The target is shikimate kinase from an Omnitrophica bacterium.

Target sequence: MKNIYLIGFMGTGKTTIGKIIAQKCGLRFIETDALIEERERCSIAQIFKEKGEDFFRGLEIKLVKEIALTSDRVVSCGGGLICNQTNLTLLASSGVLICLTASIETIYERTKHYQHRPLLNVENPHQVIQELLVQRKRFYAQAHYTVNTDRISPEAVACEVIRITAAQHT

Starting binder: SPDRRRQRAFAAFAYHVFKDLGGYDEAFDAVRILLRSGPVSPEIRRAAERALSEHTEEAFEALLRLLQ

A model of the two together, with the target as the first chain:
């Protein structure tokens, strides 16, 4: 079975939905940032502090090359990993690339509702989110399929991804 | 000024996203947009560059405090 790669903006539920897909299909689940942290035995923040960003991006590239040679996995892709064109091309050529989307309002509500807010209400938060999405549009647009996550349960989203990937057997 | 308000909005979003959601790369994009959103003092530029290089909650918070 080809790998299923989940990409998308924060707040779209890649990890939660990826775990549900993996469980329902009997596939292995991978979260790329967590796997890098596990292999390096330290946090991403510590990796950046001690070895720098270029080293971390090298770990992402190495991981993508390894995963691209595998099968039977659902992969929740880190945000920076997919903003490298070589990585994105390898993922798209080795499995099914699914972009999970959410409306700006859904993203805003999820970024608004954490236990303690920053010291500020941002002016025009929908514009901030919109501009961030524009920066990523060229990468998300390369997905084979897009699934909207608004007002549907993570399980319903997972079932939709499963339906899409089962219909695409080539 | 409108530039400062816009820069503050991106800094606040970056800090919140980094701290609460683990959105490292979304937070980095917000800081990069901040740097393109008009002139910044050398102090603010250094803080933004620190946030981009250290990838720590403390670095993003320091940037936000300078813009308040």
């Amino acid at each position: 079975m080809k790998n299923i790669y989940l990409i998308g903006f924060m707040g779209t539920g890649k990890t939660t939905i990826g775990k549900i897909i993996a469980q329902k299909c009997g596939l292995r689940f991978i979260e790329t940032d967590a796997l890098i942290e596990e292999r390096e035995r330290c946090s991403i923040a510590q990796i950046f502090k001690e070895k720098g960003e270029d080293f971390f991006r090298g770990l992402e590239i190495k991981l993508v090359k390894e995963i691209a040679l595998t099968s039977d996995r659902v992969v929740s892709c880190g945000g920076g990993l997919i903003c490298n064109q070589t990585n994105l091309t390898l993922l798209a050529s080795s499995g099914v690339l699914i972009c999970l989307t959410a409306s700006i309002e859904t993203i805003y509500e999820r970024t608004k509702h954490y236990q303690h807010r920053p010291l500020l209400n941002v002016e025009n938060p929908h514009q901030v989110i919109q501009e961030l999405l524009v920066q990523r549009k060229r990468f998300y647009a390369q997905a084979h399929y897009t699934v909207n996550t608004d007002r549907i349960s993570p399980e319903a989203v997972a079932c939709e991804v499963i339906r899409i990937t089962a219909a695409q057997h080539t | 000024s409108p530039d400062r308000r816009r820069q503050r909005a991106f800094a606040a979003f970056a800090y919140h996203v980094f701290k609460d959601l683990g959105g490292y790369d979304e937070a980095f994009d917000a800081v990069r947009i901040l740097l393109r959103s008009g002139p910044v003092s050398p102090e603010i530029r250094r803080a933004a560059e620190r946030a981009l290089s250290e990838h720590t909650e403390e670095a993003f918070e320091a940037l936000l405090r300078l813009l308040q």

Every structure and outcome here comes from a computer prediction, with nothing measured in an assay.

## Step 1: position 13

Problem: In the binder's first helix, Phe13 rests against target Met10, Val128, Ile129 and Leu132. Is it true that p.Phe13Tyr would leave predicted binding unaffected?

Solution: No, predicted binding rises, and this becomes the baseline. Tyr13 keeps target Val128, Ile129 and Leu132 but leaves Met10. The ring still suits this hydrophobic patch, though the contacts do not explain the hydroxyl's benefit.

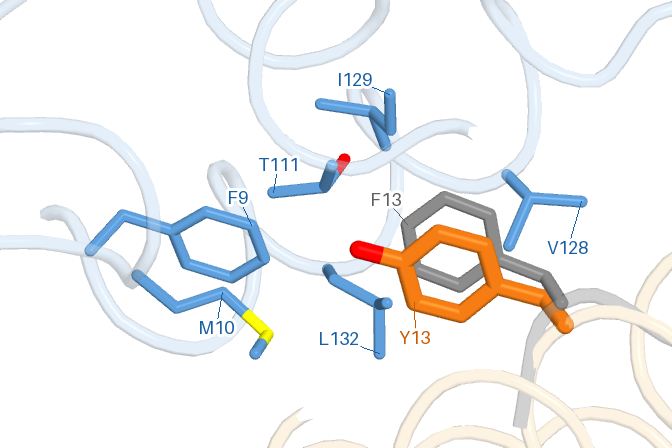
The p.Phe13Tyr edit near target Val128, Ile129 and Leu132, with the old side chain gray, the new one orange and target residues blue. The close-ups each come from a single predicted structure, whose polar contacts are dashed; the text goes by what most predictions agree on, which may be fewer bonds.

## Step 2: positions 6, 16 and 25

Problem: Binder Arg6 and Asp25 form salt bridges with target Glu131 and Arg57 respectively, while binder His16 hydrogen-bonds to the backbone of target Thr111. Rate p.Arg6Leu, p.His16Val and p.Asp25Gln together: helps, hurts or neutral?

Solution: The set hurts predicted binding and is dropped. Leu6 meets target Gln127, Val16 meets target Leu119, and Gln25 hydrogen-bonds to target Arg57. These may be poor compensation for the lost charge pairs and backbone bond.

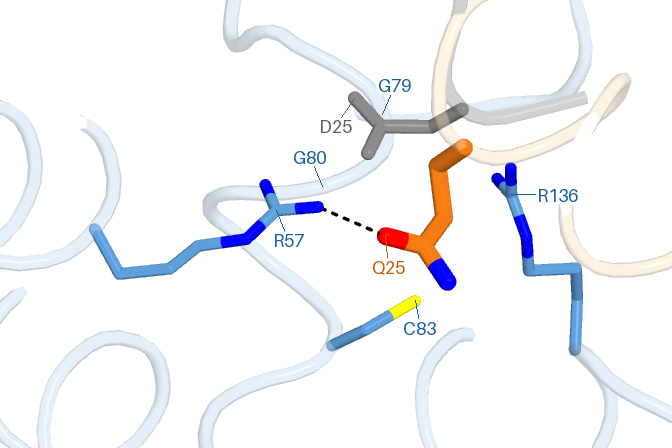
The p.Asp25Gln edit with target Arg57, Gly79 and Gly80.

## Step 3: positions 5, 24 and 28

Problem: Binder Arg5 grazes target Glu123. In the second helix, Tyr24 touches target Ile44, and Phe28 touches target Phe48. What do p.Arg5Asn, p.Tyr24Phe and p.Phe28Met do to predicted affinity?

Solution: They raise it, and all join the baseline. Asn5 has no lasting partner, Met28 keeps target Phe48, and Phe24 reaches target Asp33, Ile44, Phe48 and Phe56. Broader packing may contribute, but no edit is isolated.

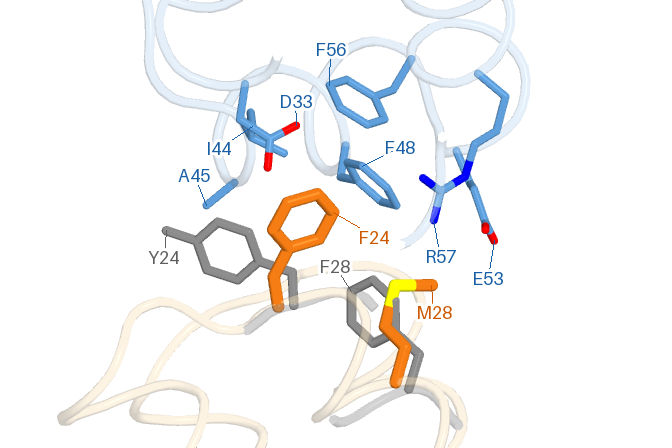
The p.Tyr24Phe and p.Phe28Met edits with target Ile44, Phe48 and Phe56.

## Step 4: positions 17 and 23

Problem: Binder Val17 touches target Met10, while Gly23, in the binder's first loop, has no regular partner. Up, down or flat: how do p.Val17Leu and p.Gly23Gln move predicted binding?

Solution: Up, so both enter the baseline. Leu17 and Gln23 both meet target Met10, as Tyr13 now does again. The larger side chains plausibly enclose this flexible, hydrophobic residue better.

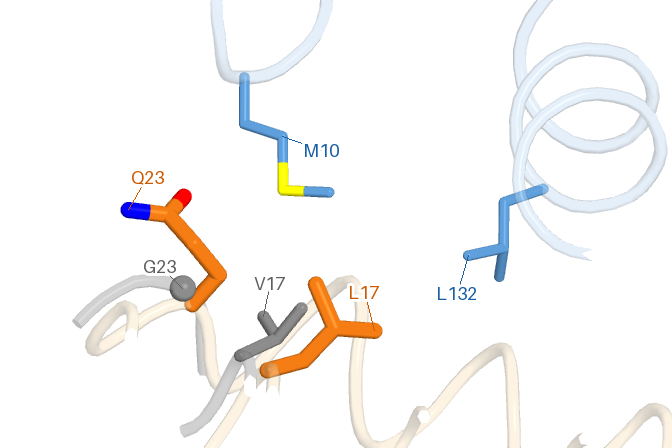
The p.Val17Leu and p.Gly23Gln edits with target Met10 and Leu132.

## Step 5: positions 15 and 16

Problem: Binder Tyr15 and His16 lie against target Leu120, and His16 bonds to the target's Thr111 backbone. True or false: a variant with p.Tyr15Phe and p.His16Glu is predicted to bind about as well as the baseline.

Solution: False; it is predicted to bind far worse and is discarded. Phe15 loses its contact, and Glu16 just touches target Tyr114. Glutamate normally cannot donate a hydrogen bond, so this target loop probably loses an anchor.

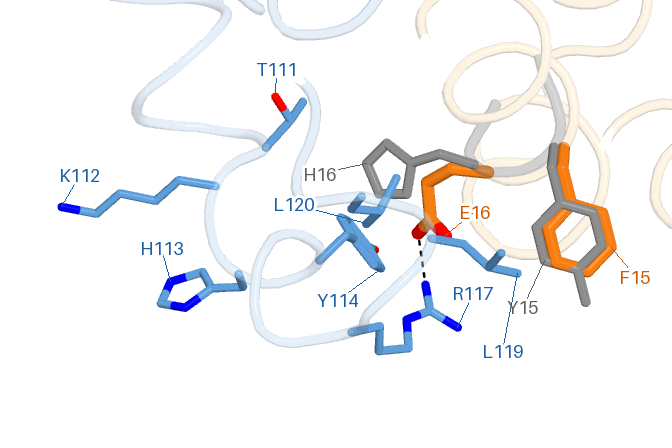
The p.His16Glu and p.Tyr15Phe edits with target Thr111, Tyr114 and Leu120.

## Step 6: positions 10, 17 and 26

Problem: Binder Phe10 touches target Val128 and Glu131, Leu17 touches target Met10, and Glu26 touches target Phe9 and Arg136. Do p.Phe10Asn, p.Leu17Ser and p.Glu26Lys make a stronger predicted binder than the baseline?

Solution: No, a far weaker one, so the baseline stays. The model cannot place this variant reliably, leaving its contacts unknown. Losing hydrophobic bulk and bringing a positive charge near target Arg136 could both be costly.

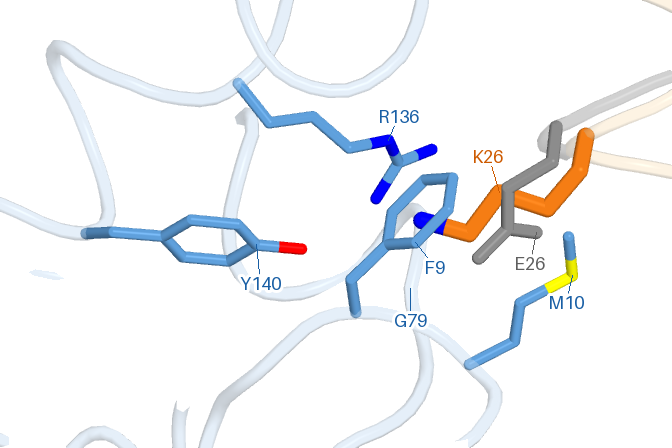
The p.Glu26Lys edit, overlaid on the earlier design's pose, with target Phe9 and Arg136.

## Step 7: positions 16, 24 and 55

Problem: Binder His16 bonds to target Thr111, Phe24 contacts target Ile44, Phe48 and Phe56, and the loop residue His55 contacts target Ala45 and Phe48. Is it true that p.His16Val, p.Phe24Tyr and p.His55Ser would leave predicted binding unaffected?

Solution: No, predicted binding drops sharply, and none is kept. Val16 touches target Tyr114 and Leu120 without the hydrogen bond, Tyr24 trades target Phe56 for Ala45, and Ser55 retains only target Phe48. The missing bond and smaller loop residue are plausible causes.

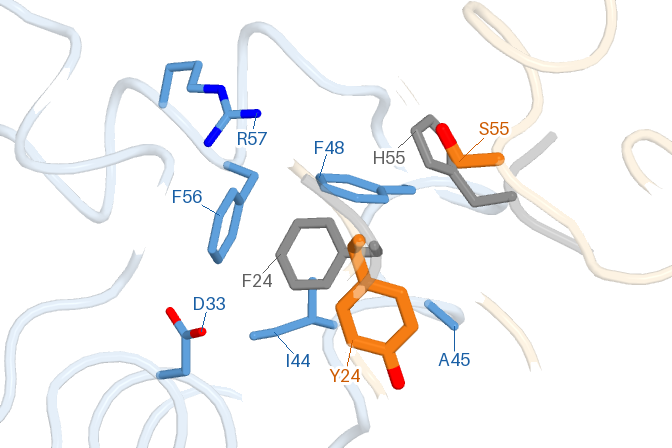
The p.Phe24Tyr and p.His55Ser edits with target Ile44, Ala45, Phe48 and Phe56.

## Step 8: positions 16, 24 and 25

Problem: Binder His16 and Phe24 keep those same baseline contacts. Binder Asp25 pairs with target Arg57 and bonds to the Gly80 backbone, but sits near the target's acidic Asp33 and Glu60. Rate p.His16Val, p.Phe24Tyr and p.Asp25Ser: helps, hurts or neutral?

Solution: The combination hurts predicted binding and is set aside. Val16 touches target Tyr114, Tyr24 touches target Ile44 and Ala45, and Ser25 hydrogen-bonds to target Arg136. Valine's inability to bond to target Thr111 is again a suspect.

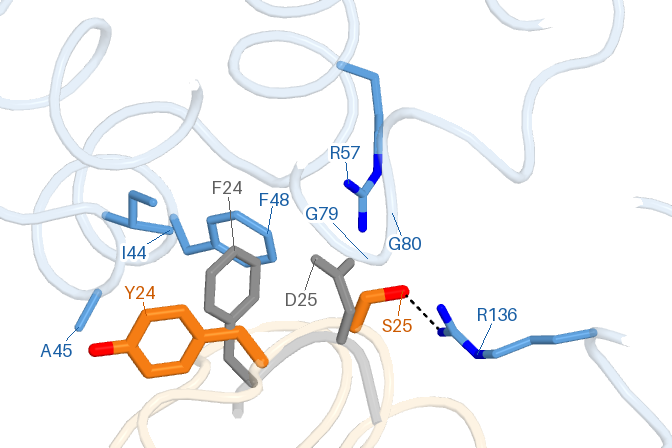
The p.Asp25Ser and p.Phe24Tyr edits with target Ile44, Ala45, Arg57 and Arg136.

## Step 9: positions 12, 25 and 36

Problem: Binder Ala12 brushes target Leu119, Leu120 and Val122, Asp25 pairs with target Arg57, and Arg36 hydrogen-bonds to target Gln135. What do p.Ala12Ile, p.Asp25Glu and p.Arg36Tyr do to predicted affinity?

Solution: Nothing meaningful, so the baseline stands. Ile12 settles against target Leu120 and Val122, Glu25 preserves the salt bridge, and Tyr36 loses its partner. Added packing may offset the losses, which include binder Asp20's bridge to target Arg117.

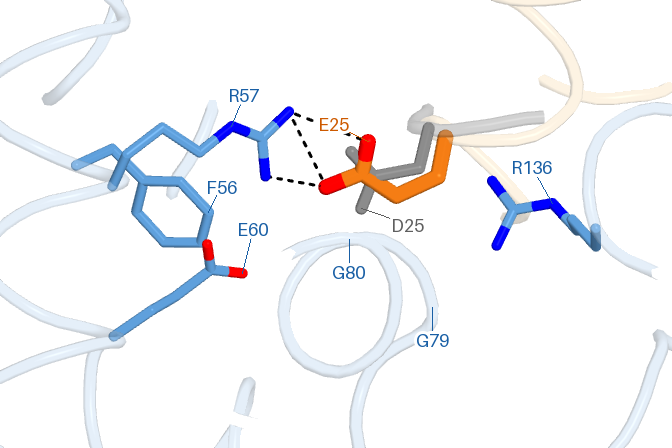
The p.Asp25Glu edit with target Arg57, Glu60 and Gly80.

## Step 10: positions 15, 32 and 54

Problem: Binder Tyr15 touches target Leu120, Arg32 forms a salt bridge with target Glu53, and Glu54 skims target Ala45 and Lys49. Up, down or flat: where does predicted binding go with p.Tyr15Arg, p.Arg32His and p.Glu54Gln?

Solution: Far down, and the edits are dropped. Arg15 hardly reaches target Leu120, while His32 and Gln54 make no stable contact. Histidine, shorter and mostly uncharged, probably cannot replace arginine's bridge, though the other edits may contribute.

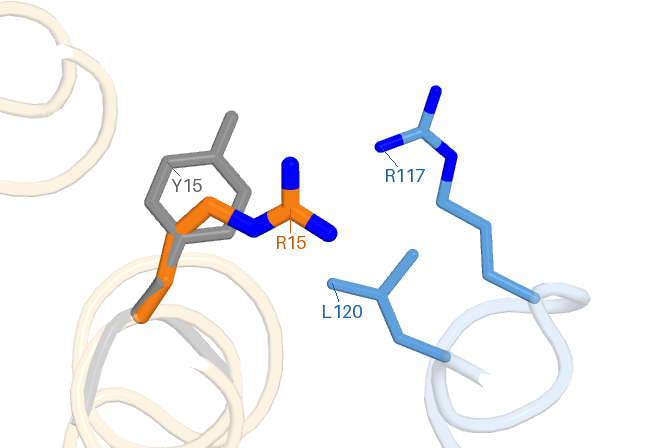
The p.Tyr15Arg edit with target Arg117 and Leu120.

## Step 11: positions 16, 20 and 64

Problem: Binder His16 bonds to target Thr111, Asp20 pairs with target Arg117, and Leu64, in the last helix, touches target Leu119. True or false: p.His16Tyr, p.Asp20Ala and p.Leu64Gln give about the baseline's predicted binding.

Solution: True, and the baseline is retained. Tyr16 hydrogen-bonds to the target backbone at Thr111, Lys112 and Arg117, and touches Pro118 and Leu119. Ala20 merely touches target Arg117, and Gln64 loses contact. Unlike valine or glutamate, tyrosine offers a donor, which may balance those losses.

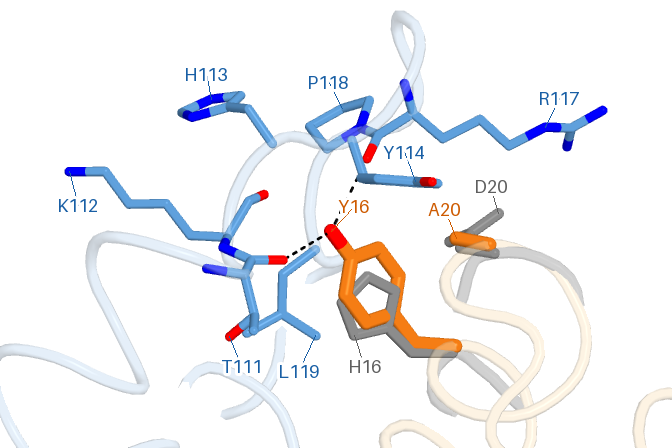
The p.His16Tyr and p.Asp20Ala edits with target Thr111, Lys112, Arg117 and Leu119.

## Step 12: positions 10, 21 and 29

Problem: Binder Phe10 contacts target Val128 and Glu131, Leu21 contacts target Met10 and Thr111, and Asp29 pairs with target Arg136. Is the variant with p.Phe10Leu, p.Leu21Pro and p.Asp29Glu a stronger predicted binder than the baseline?

Solution: No, it is much weaker in the model and is discarded. The binder shifts: Leu10 meets target Val128 and Leu132, Pro21 grazes target Asp33 and Ile44, and Glu29 leaves its bridge for target Gln135. His16 also loses its backbone bond. Proline may distort the end of the first helix.

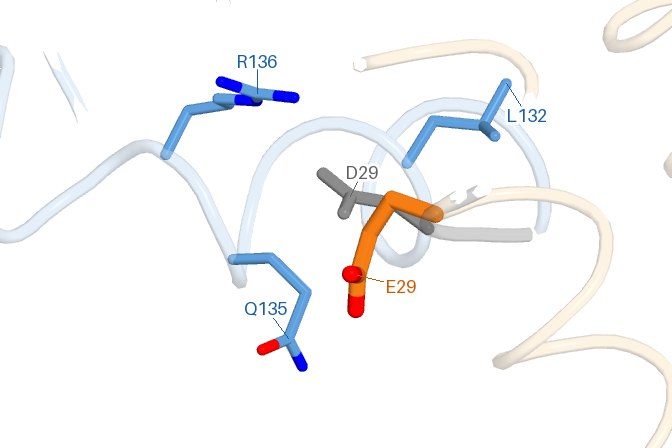
The p.Asp29Glu edit with target Leu132, Gln135 and Arg136.

## Step 13: positions 5, 13 and 33

Problem: Binder Asn5 lightly touches target Glu123, Tyr13 spans target Met10, Val122, Val128, Ile129 and Leu132, and Ile33 covers target Glu131, Leu132 and Gln135. Is it true that p.Asn5Asp, p.Tyr13Phe and p.Ile33Ser would leave predicted binding unaffected?

Solution: No, predicted binding falls steeply, and the baseline holds. Asp5 brings negative charge near target Glu123, Phe13 loses target Met10 and Val122, and Ser33 offers only a hydrogen bond to target Gln135. Repulsion and thinner packing probably add up, and step 1 already favors tyrosine.

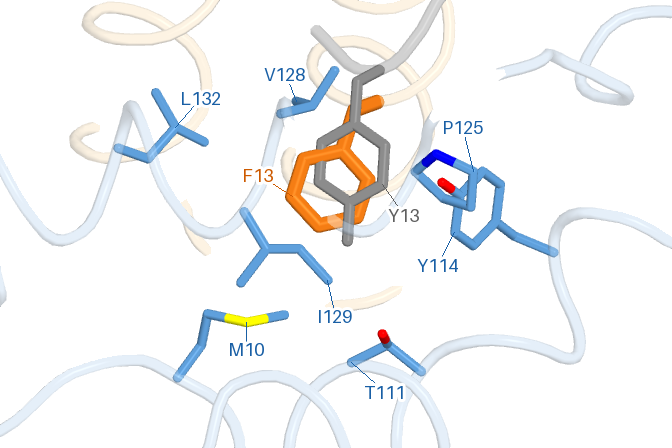
The p.Tyr13Phe edit with target Met10, Val128, Ile129 and Leu132.

## Step 14: positions 24, 25 and 33

Problem: Binder Phe24 touches target Ile44, Phe48 and Phe56, Asp25 pairs with target Arg57 near Asp33 and Glu60, and Ile33 covers target Glu131, Leu132 and Gln135. Rate p.Phe24Tyr, p.Asp25Ser and p.Ile33Leu: helps, hurts or neutral?

Solution: The set helps predicted binding and becomes the baseline. Tyr24 meets target Ile44, Ala45 and Phe48, Leu33 keeps isoleucine's partners, and Ser25 hydrogen-bonds to target Arg57, perhaps relieving repulsion from the nearby acids. Step 8 shares the edits at 24 and 25, so the difference lies in keeping His16, adding Leu33, or both.

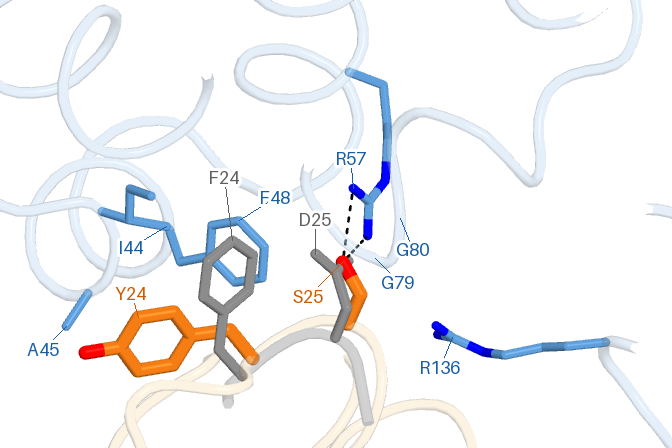
The p.Asp25Ser and p.Phe24Tyr edits with target Ile44, Ala45, Phe48 and Arg57.

## Step 15: positions 8, 24 and 33

Problem: Binder Arg8 pairs with target Glu123, Tyr24 covers target Ile44, Ala45 and Phe48, and Leu33 covers target Glu131, Leu132 and Gln135. What do p.Arg8Tyr, p.Tyr24Ser and p.Leu33Met do to predicted affinity?

Solution: They lower it greatly and are not kept. Tyr8 only skims target Leu120, Asn121 and Val122, Ser24 retains just target Phe48, and Met33 just target Gln135. The likely cost is a lost salt bridge plus less hydrophobic cover.

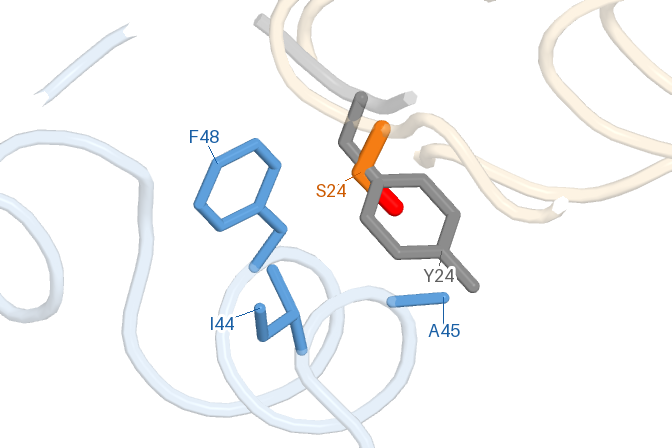
The p.Tyr24Ser edit with target Ile44, Ala45 and Phe48.

## Step 16: positions 12, 23 and 25

Problem: Binder Ala12 touches target Val122, Gln23 touches target Met10, and Ser25 bonds to target Arg57. Up, down or flat: how do p.Ala12Met, p.Gln23Asn and p.Ser25Gln affect predicted binding?

Solution: Down, by a wide margin, so the baseline remains. All keep their partners, with Met12 adding target Asn121 and Gln25 adding target Gly79 and Gly80. Those contacts do not explain the fall, but losses elsewhere might: binder Tyr13, Tyr15 and Asp20 release target Pro125, Leu120 and Arg117 respectively.

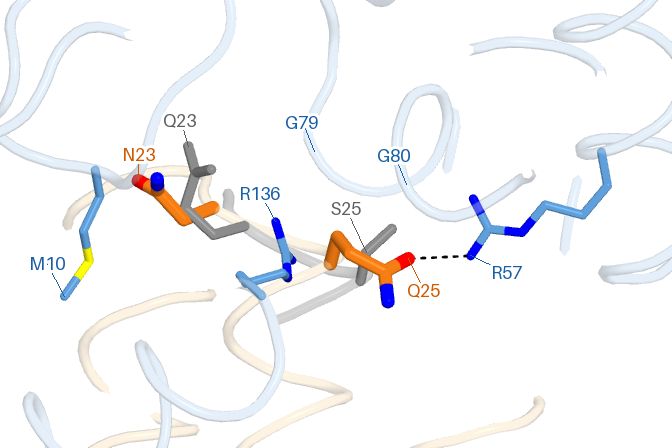
The p.Ser25Gln and p.Gln23Asn edits with target Met10, Arg57, Gly79 and Gly80.

## Step 17: position 32

Problem: In the second helix, binder Arg32 forms a salt bridge with target Glu53. True or false: the p.Arg32Tyr variant and the baseline are predicted to bind about equally.

Solution: False; the variant is predicted to bind far worse and is dropped. Tyr32 finds no lasting partner, and binder Ser25 switches from target Arg57 to Arg136. This lone edit isolates position 32 and, in agreement with step 10, suggests that the charge pair matters.

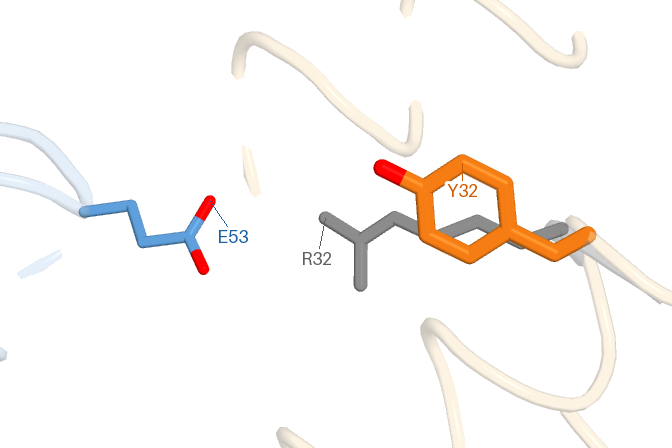
The p.Arg32Tyr edit with target Glu53.

## Step 18: positions 13, 30 and 56

Problem: Binder Tyr13 contacts target Met10, Pro125, Val128 and Ile129, Ala30 brushes target Leu132, and Thr56 touches target Lys49. Do p.Tyr13Leu, p.Ala30Gln and p.Thr56Ile make a stronger predicted binder than the baseline?

Solution: No, a far weaker one, and the baseline is unchanged. The predicted placement is too uncertain to read contacts from. Leucine may underfill the ring's site, and glutamine may crowd target Leu132.

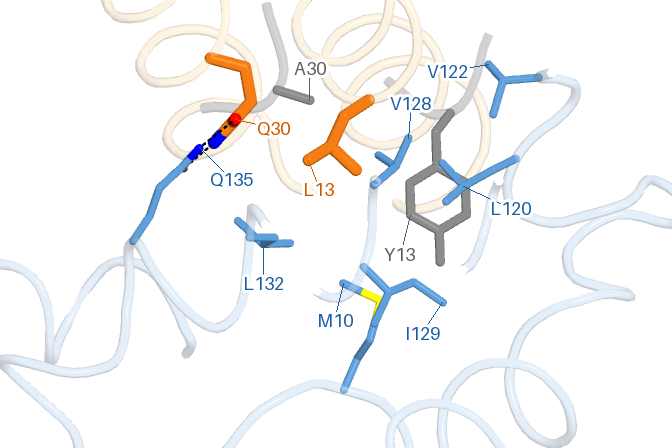
The p.Tyr13Leu and p.Ala30Gln edits with target Met10, Val128, Ile129 and Leu132.

## What the target wants

The best design comes from step 14. It is predicted to bind far better than the start, with a confidently modelled interface. It carries p.Arg5Asn, p.Phe13Tyr, p.Val17Leu, p.Gly23Gln, p.Asp25Ser, p.Phe28Met and p.Ile33Leu, with position 24 back at tyrosine.

Final binder: SPDRNRQRAFAAYAYHLFKDLGQYSEAMDAVRLLLRSGPVSPEIRRAAERALSEHTEEAFEALLRLLQ

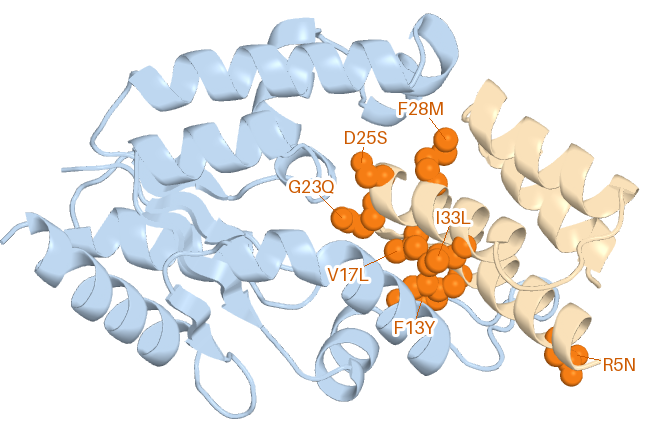
The whole final complex, with the target pale blue, the binder pale orange and side chains that differ from the start as orange spheres.

The predictions favor a binder whose first two helices cover the target's hydrophobic patches. That means tyrosine at 13 against target Val128 and Ile129, Leu17, Leu21 and Gln23 around target Met10, an aromatic ring at 24 against target Ile44 and Phe48, and leucine or isoleucine at 33 against target Leu132.

They also favor polar anchors: Arg32 for target Glu53, a donor such as histidine or tyrosine at 16 for the target's Thr111 backbone, and acids at 26 and 29 for target Arg136. Position 25 can engage target Arg57 with either serine or an acid.

Only the preferences at 13 and 32 are supported by single edits, so the rest are more tentative. The predictions argue against removing arginine at 32 or the donor at 16, placing small polar residues at the hydrophobic positions, putting proline at 21, and bringing like charges near target Glu123 or Arg136.